Designing a minibinder for a CinA domain

A glutamate on a strand flanked by a helix is the landmark of this site on the CinA C-terminal domain-containing protein from Microbacterium. Every structure and outcome here is computed, so the effects on binding, however believable, remain unmeasured predictions.

Target sequence: MTHIEELARRAQETGTVIAVAESLTSGNLAATIGAAEGAGDWFAGGVVAYRLETKHRVLDLAEGIDPCSPECAEQLARAVRDLTGADLAVSATGVGGPEPHDGHEPGTVYLGWSDGDATGHVLLELDGEPEQVIDGSVNAALGLLIDRMRR

Starting binder, 68 residues: MKKEELKKNYEFSKEFIEILAEAQKEGNRVKIFKDEDGIALEVPKKNEELIEKLEKLGYKVVEVEPKR

This is the structural model for those sequences.
């Protein structure tokens, strides 16, 4: 069973509504989730906050927060959860490459999560081309969603 | 997308994220890469418990010394 098949099954069984906030993944996470069977029943959607300004304007990211940081990932997840009315949200923000950005190596990605009571994050340090970093981030974010639902 | 290109993408086990998150709370840094054999993980040499958990999941573990 793939991650998306498992996520869909668990979301349907638990009645959990999910949302996503994306930066480097550029909508690929949302597209993957939206293609799942029955997604309209449990996927609220999300926000692609590619630019820092969009993170500030739409997802209430605090000023002075490094967009490639655990703090950013957690704030994005909390904000998109609140914005969409979801039960659980995940975020992905970081450097896809091929170049470093603001002192961060390519492949540095923070995943954030929020379930309304708590927030948290996971750091990914991935090697590879930008598309591999993005695909790996999407795969890991699906795993994170599944993990938080099992709890 | 070609079959070979699909095999180049990361596919993590379901349990990986939980183990990674726990390791990070303990201050462990894990780098993730692919080689010809699949997903490989650079893990701090002295954390034998983490190494065993990751190997049990089927990952190749490369033990590394902490940077000086």
């Amino acid at each position: 069973m793939t991650h998306i098949e498992e996520l869909a099954r668990r979301a349907q069984e638990t009645g959990t509504v999910i949302a996503v906030a994306e930066s480097l993944t550029s909508g690929n996470l949302a597209a993957t989730i939206g293609a799942a069977e029955g997604a309209g029943d449990w996927f609220a959607g999300g926000v692609v906050a590619y630019r820092l300004e969009t993170k500030h304007r739409v997802l209430d990211l605090a000023e002075g927060i490094d967009p490639c940081s655990p703090e950013c990932a957690e704030q994005l997840a909390r904000a998109v959860r609140d914005l969409t009315g979801a039960d659980l949200a995940v975020s992905a923000t970081g450097v896809g490459g091929p170049e470093p950005h603001d002192g961060h190596e390519p492949g540095t990605v923070y995943l954030g999560w929020s379930d309304g009571d708590a927030t948290g994050h996971v750091l990914l340090e991935l090697d590879g081309e930008p598309e591999q970093v993005i695909d790996g981030s999407v795969n890991a974010a699906l795993g994170l969603l599944i993990d938080r639902m099992r709890r | 997308m070609k079959k070979e290109e699909l095999k180049k993408n990361y596919e993590f086990s379901k349990e990986f994220i939980e183990i990674l998150a726990e390791a990070q709370k303990e201050g462990n840094r894990v780098k993730i890469f692919k080689d010809e054999d699949g997903i490989a993980l650079e893990v701090p040499k002295k954390n034998e418990e983490l190494i065993e958990k990751l190997e049990k999941l089927g990952y190749k573990v490369v033990e590394v010394e902490p940077k000086r």

That glutamate is the target's Glu125. Every substitution is in the binder, and each step is compared with the reference, the best design so far.

Step 1. What does p.Phe12Met do to a loop residue that rests on target Gly136 and Ala140, its backbone hydrogen-bonded to His3 and Asn139? Prediction: the modelled interface deteriorates sharply. No reliable binding arrangement emerges. Those small target residues probably offer a surface that suits a flat ring better than a flexible chain.

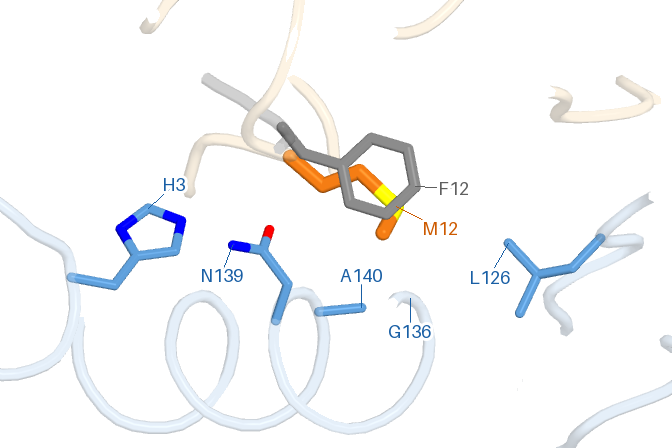
Binder p.Phe12Met near His3, Gly136, Asn139 and Ala140, with the old side chain gray, the new one orange and target residues blue. Dashes in these pictures mark polar contacts in a single prediction; the text counts only contacts that most of the models share.

Step 2. How does p.Leu20Val/p.Lys31Trp/p.Ile32Val fare? Leu20 touches target Val122, Lys31 lies against Glu125, and Ile32 contacts Leu126 while pairing its backbone with Glu125 and Asp127. Prediction: computed binding goes far down, leaving the binder's placement uncertain. Shorter side chains or the bulky tryptophan could be responsible.

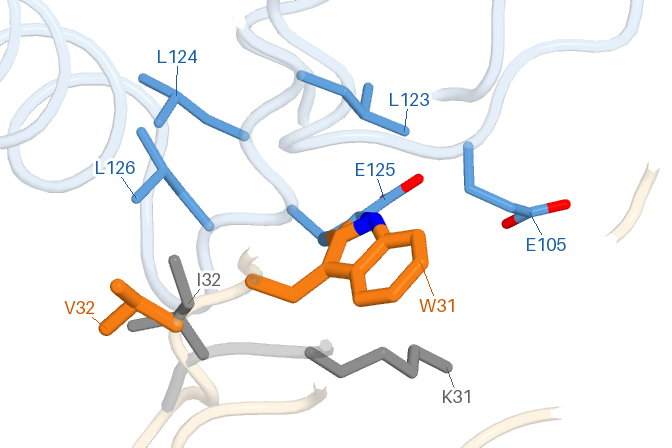
Substitutions p.Lys31Trp/p.Ile32Val beside target Glu125 and Leu126.

Step 3. Does p.Val62Ile matter, on a strand position with no lasting target contact? Prediction: computed binding is essentially unchanged. Isoleucine also stays clear of the target, and the reference stands.

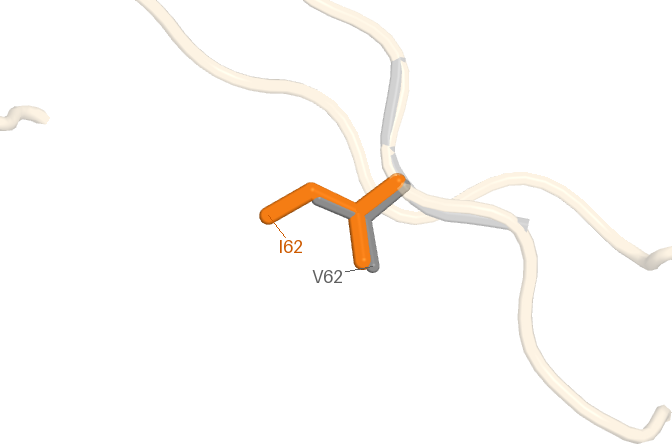
Substitution p.Val62Ile, with no target residue close enough to draw.

Step 4. What follows from p.Lys8Ser/p.Glu15Arg/p.Gln24Met? Lys8 grazes target Gln132, Glu15 has no regular partner, and Gln24 rests against Leu123 and hydrogen-bonds to its backbone. Prediction: the trio is predicted to weaken binding greatly, with no dependable complex. Methionine cannot reproduce glutamine's hydrogen bond, though the other substitutions may share the blame.

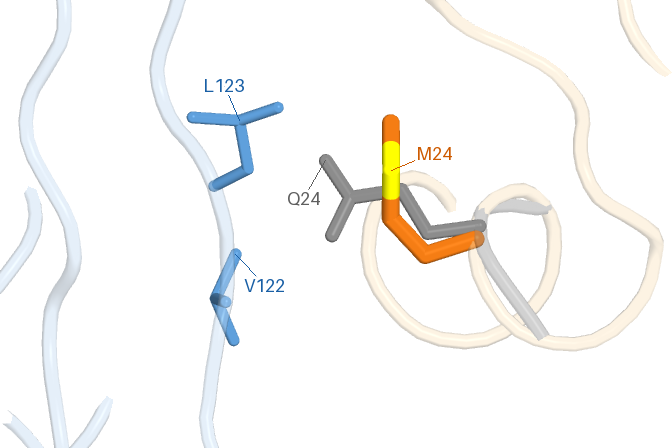
Substitution p.Gln24Met near target Val122 and Leu123, with the variant overlaid on the earlier design's pose.

Step 5. What happens with p.Arg29Leu, where the loop arginine lies along target Glu125 and forms a salt bridge with it? Prediction: the modelled interface deteriorates severely, and docking becomes uncertain. Leucine has no charge to offer, which suggests that this pairing helps locate the binder.

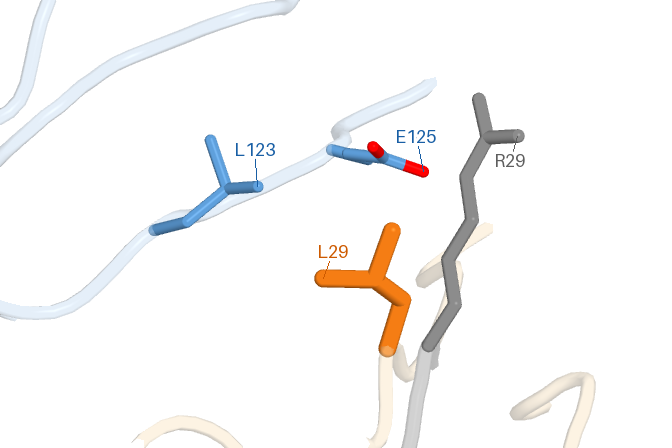
Substitution p.Arg29Leu beside target Leu123 and Glu125.

Step 6. Is p.Glu11Asp felt, given that this loop glutamate only brushes target Asn139? Prediction: computed binding goes down. Aspartate makes glancing contact with His3 and Asn139, which does little to explain the loss.

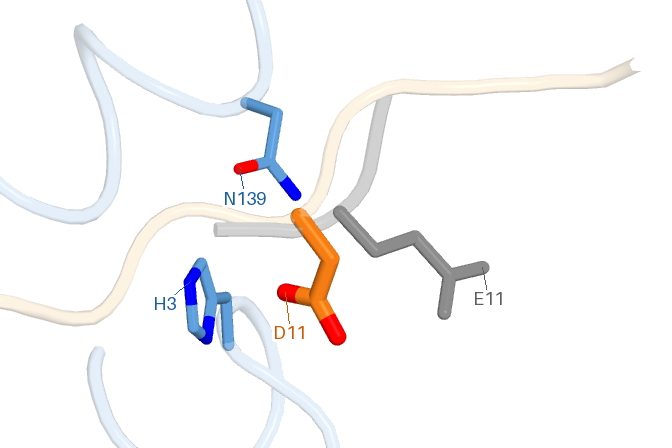
Substitution p.Glu11Asp near target His3 and Asn139.

Step 7. What comes of p.Lys31Arg, at the strand lysine lying against target Glu125? Prediction: it is predicted to weaken binding. Arginine keeps that contact and adds a salt bridge to Asp127, so the contacts leave the result unexplained. An extra charge pair is no guarantee of progress.

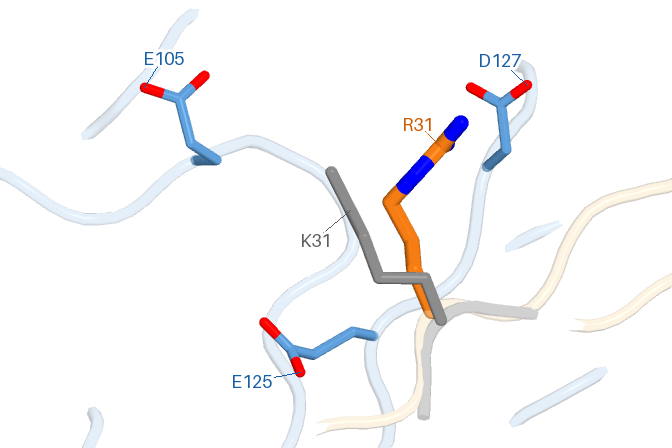
Substitution p.Lys31Arg beside target Glu125 and Asp127.

Step 8. How does p.Ile17Thr affect a helix position nestled against target Ala140, Gly143 and Leu144? Prediction: the modelled interface improves, and this variant becomes the reference. Threonine keeps Ala140 and Leu144, trading Gly143 for Val122. Binder Ala21 now reaches Val122 and Ile32 reaches Leu124, so the smaller residue may let this version of the binder settle closer to the target strand.

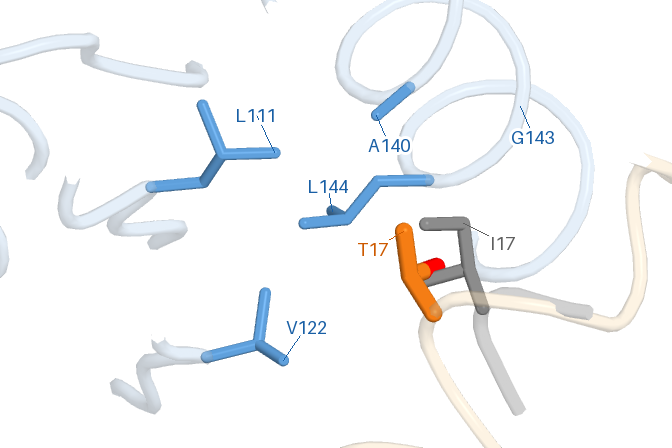
Substitution p.Ile17Thr among target Val122, Ala140, Gly143 and Leu144.

Step 9. What about p.Phe12Ile/p.Leu20Met/p.Val30Ile? Phe12 covers target Leu126, Gly136 and Ala140, Leu20 meets Val122, and Val30 skims Glu125. Prediction: computed binding goes down steeply, and no trustworthy arrangement is found. Losing the ring is a likely cause given step 1, but it is not isolated here.

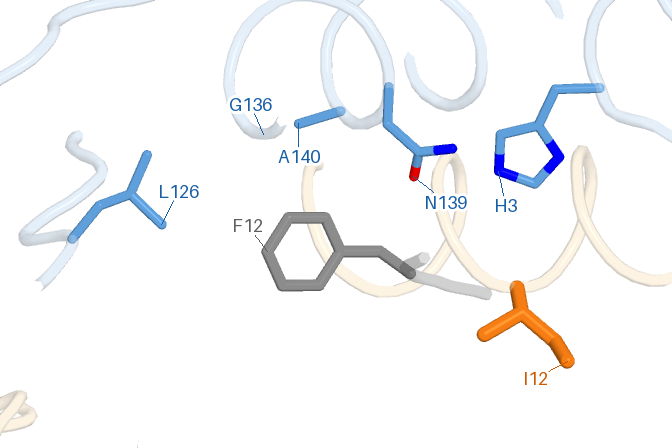
Substitution p.Phe12Ile near target Leu126, Gly136 and Ala140, with the variant superimposed on the earlier design's pose.

Step 10. Where does p.Lys14Val lead? In the current reference, this helix lysine touches target Ile146 and sits near the similarly charged Arg10. Prediction: it is predicted to strengthen binding and is carried forward. Valine contacts Ile146 and Asp147, while binder Glu18 loses its hold on Asp147. Removing repulsion while keeping a nonpolar contact probably accounts for the gain.

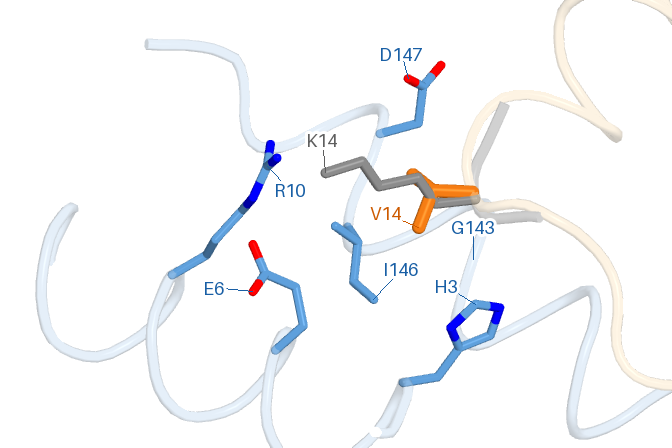
Substitution p.Lys14Val near target Arg10, Ile146 and Asp147.

Step 11. What results from p.Thr17Ile/p.Gln24Asn/p.Leu41Ile? Thr17 touches target Val122, Ala140 and Leu144, Gln24 bonds to the Leu123 backbone, and Leu41 lies away from the target. Prediction: the modelled interface improves, and all three enter the reference. The restored Ile17 contacts Ala140 and Leu144, Asn24 preserves the hydrogen bond, and Ile41 stays out of contact. Binder Leu6 and Asn9 gain hydrogen bonds to Gln132 and Asp135, and Tyr10 meets Asp127, while the contacts Ala21 and Ile32 gained in step 8 disappear. The binder may have shifted slightly, but no single substitution can be credited.

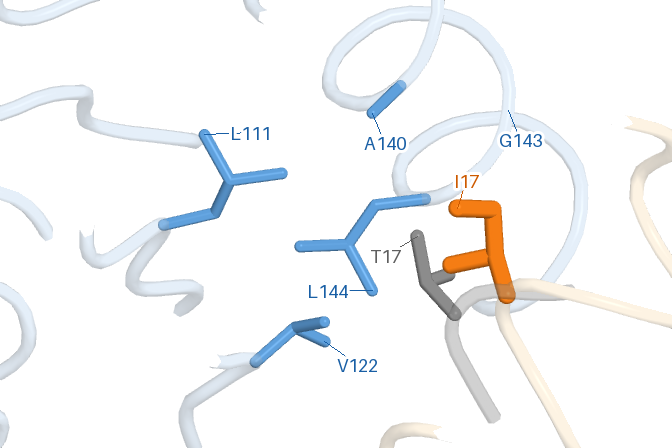
Substitution p.Thr17Ile among target Val122, Ala140 and Leu144.

Step 12. Does p.Glu18Asp alter anything, where the helix glutamate forms a salt bridge with target Arg151 and presses against the negative Asp147? Prediction: computed binding holds about level, so Glu18 stays. Aspartate retains both the attraction and the repulsion, which may be why, although binder Tyr10 slips off Asp127.

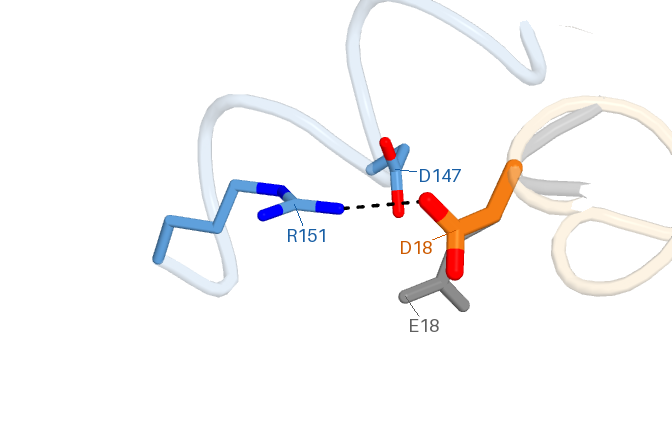
Substitution p.Glu18Asp beside target Asp147 and Arg151.

Step 13. What does p.Glu11Thr bring to the loop position that grazes target Asn139? Prediction: the modelled interface is about as good, and the reference remains. Threonine has the same faint contact. The hydrogen bonds from binder Leu6 and Asn9 vanish, apparently at little cost.

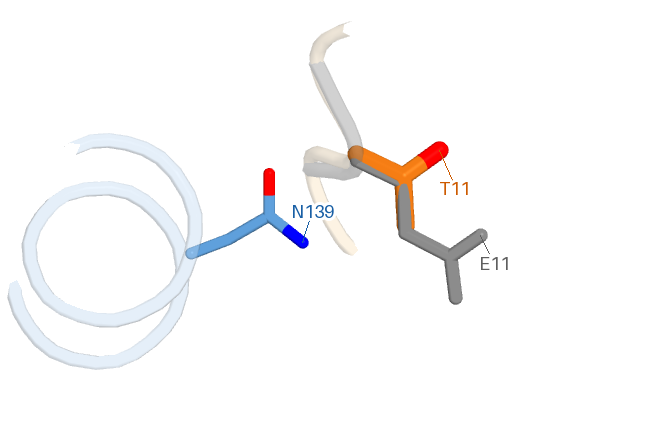
Substitution p.Glu11Thr near target Asn139.

Step 14. How is p.Ile32Leu received, where isoleucine touches target Leu126 and pairs its backbone with Glu125 and Asp127? Prediction: computed binding goes down. Leucine keeps these contacts, but binder Leu6 and Asn9 let go of Gln132 and Asp135. Similar losses were tolerated in step 13, so leucine's shape or lower preference for strands may matter more.

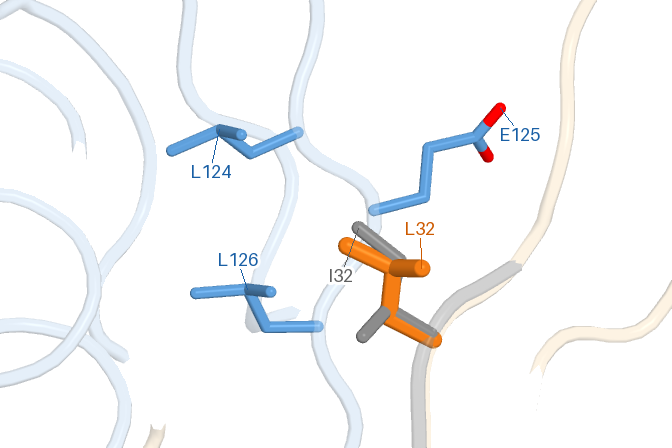
Substitution p.Ile32Leu beside target Leu124, Glu125 and Leu126.

Step 15. What is the effect of p.Asn9Tyr, at a loop asparagine hydrogen-bonded to target Asp135? Prediction: computed binding scarcely moves, and Asn9 is kept. Tyrosine leans on Gln132 instead, and the backbones of binder Leu6 and Lys8 lose their bonds to that residue. The new contact may offset the losses.

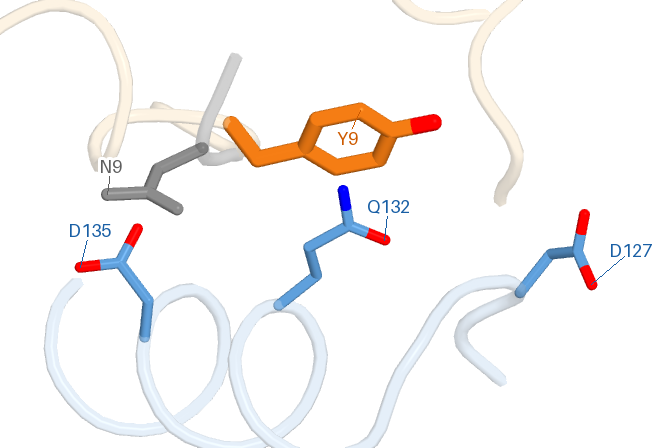
Substitution p.Asn9Tyr near target Gln132 and Asp135.

Step 16. What does p.Glu15Trp do, now that this helix glutamate forms a salt bridge with target Arg150? Prediction: the modelled interface deteriorates drastically, with no credible placement. The lost charge, the added bulk or both could explain it.

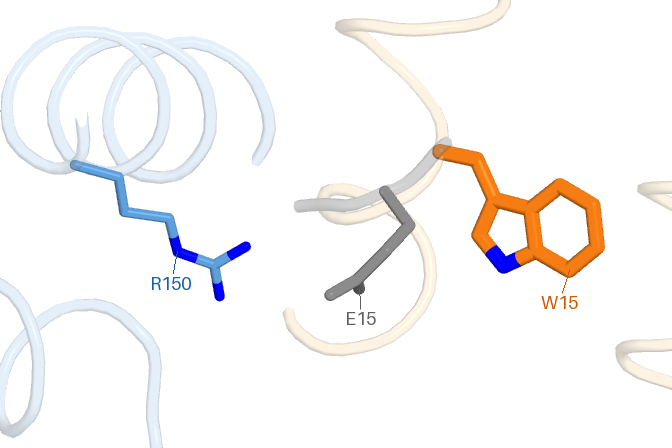
Substitution p.Glu15Trp near target Arg150, with the variant overlaid on the earlier design's pose.

The best design is the reference from step 11, carrying p.Lys14Val/p.Gln24Asn/p.Leu41Ile relative to the start. It is predicted to bind far better than the starting design, with a confidently modelled interface.

Final binder: MKKEELKKNYEFSVEFIEILAEANKEGNRVKIFKDEDGIAIEVPKKNEELIEKLEKLGYKVVEVEPKR

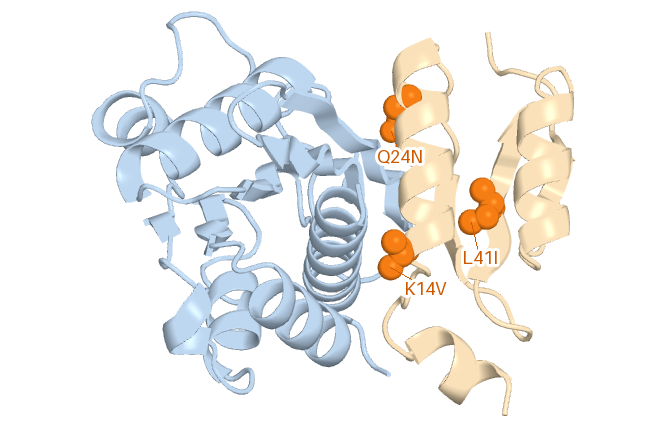
The final complex, with the target pale blue, the binder pale orange and side chains that differ from the start as orange spheres.

What does this target want? Along its strand, the predictions favor backbone pairing with Glu125 and Asp127 through binder Ile32, a positive Arg29 facing Glu125, and an amide at position 24 for the Leu123 backbone. Leu20 covers Val122, though it is never varied alone.

Along the target helix, they favor aromatic Phe12 over Gly136 and Ala140, a small uncharged Val14 beside Ile146, and acidic residues at 15 and 18 facing Arg150 and Arg151. Isoleucine and threonine each suit position 17, depending on context, while positions 9 and 62 tolerate the changes tried.

The predictions discourage replacing the ring at 12, removing the charge at 29, and placing lysine at 14 or tryptophan at 15. Even the conservative choices Asp11, Arg31 and Leu32 lower computed binding.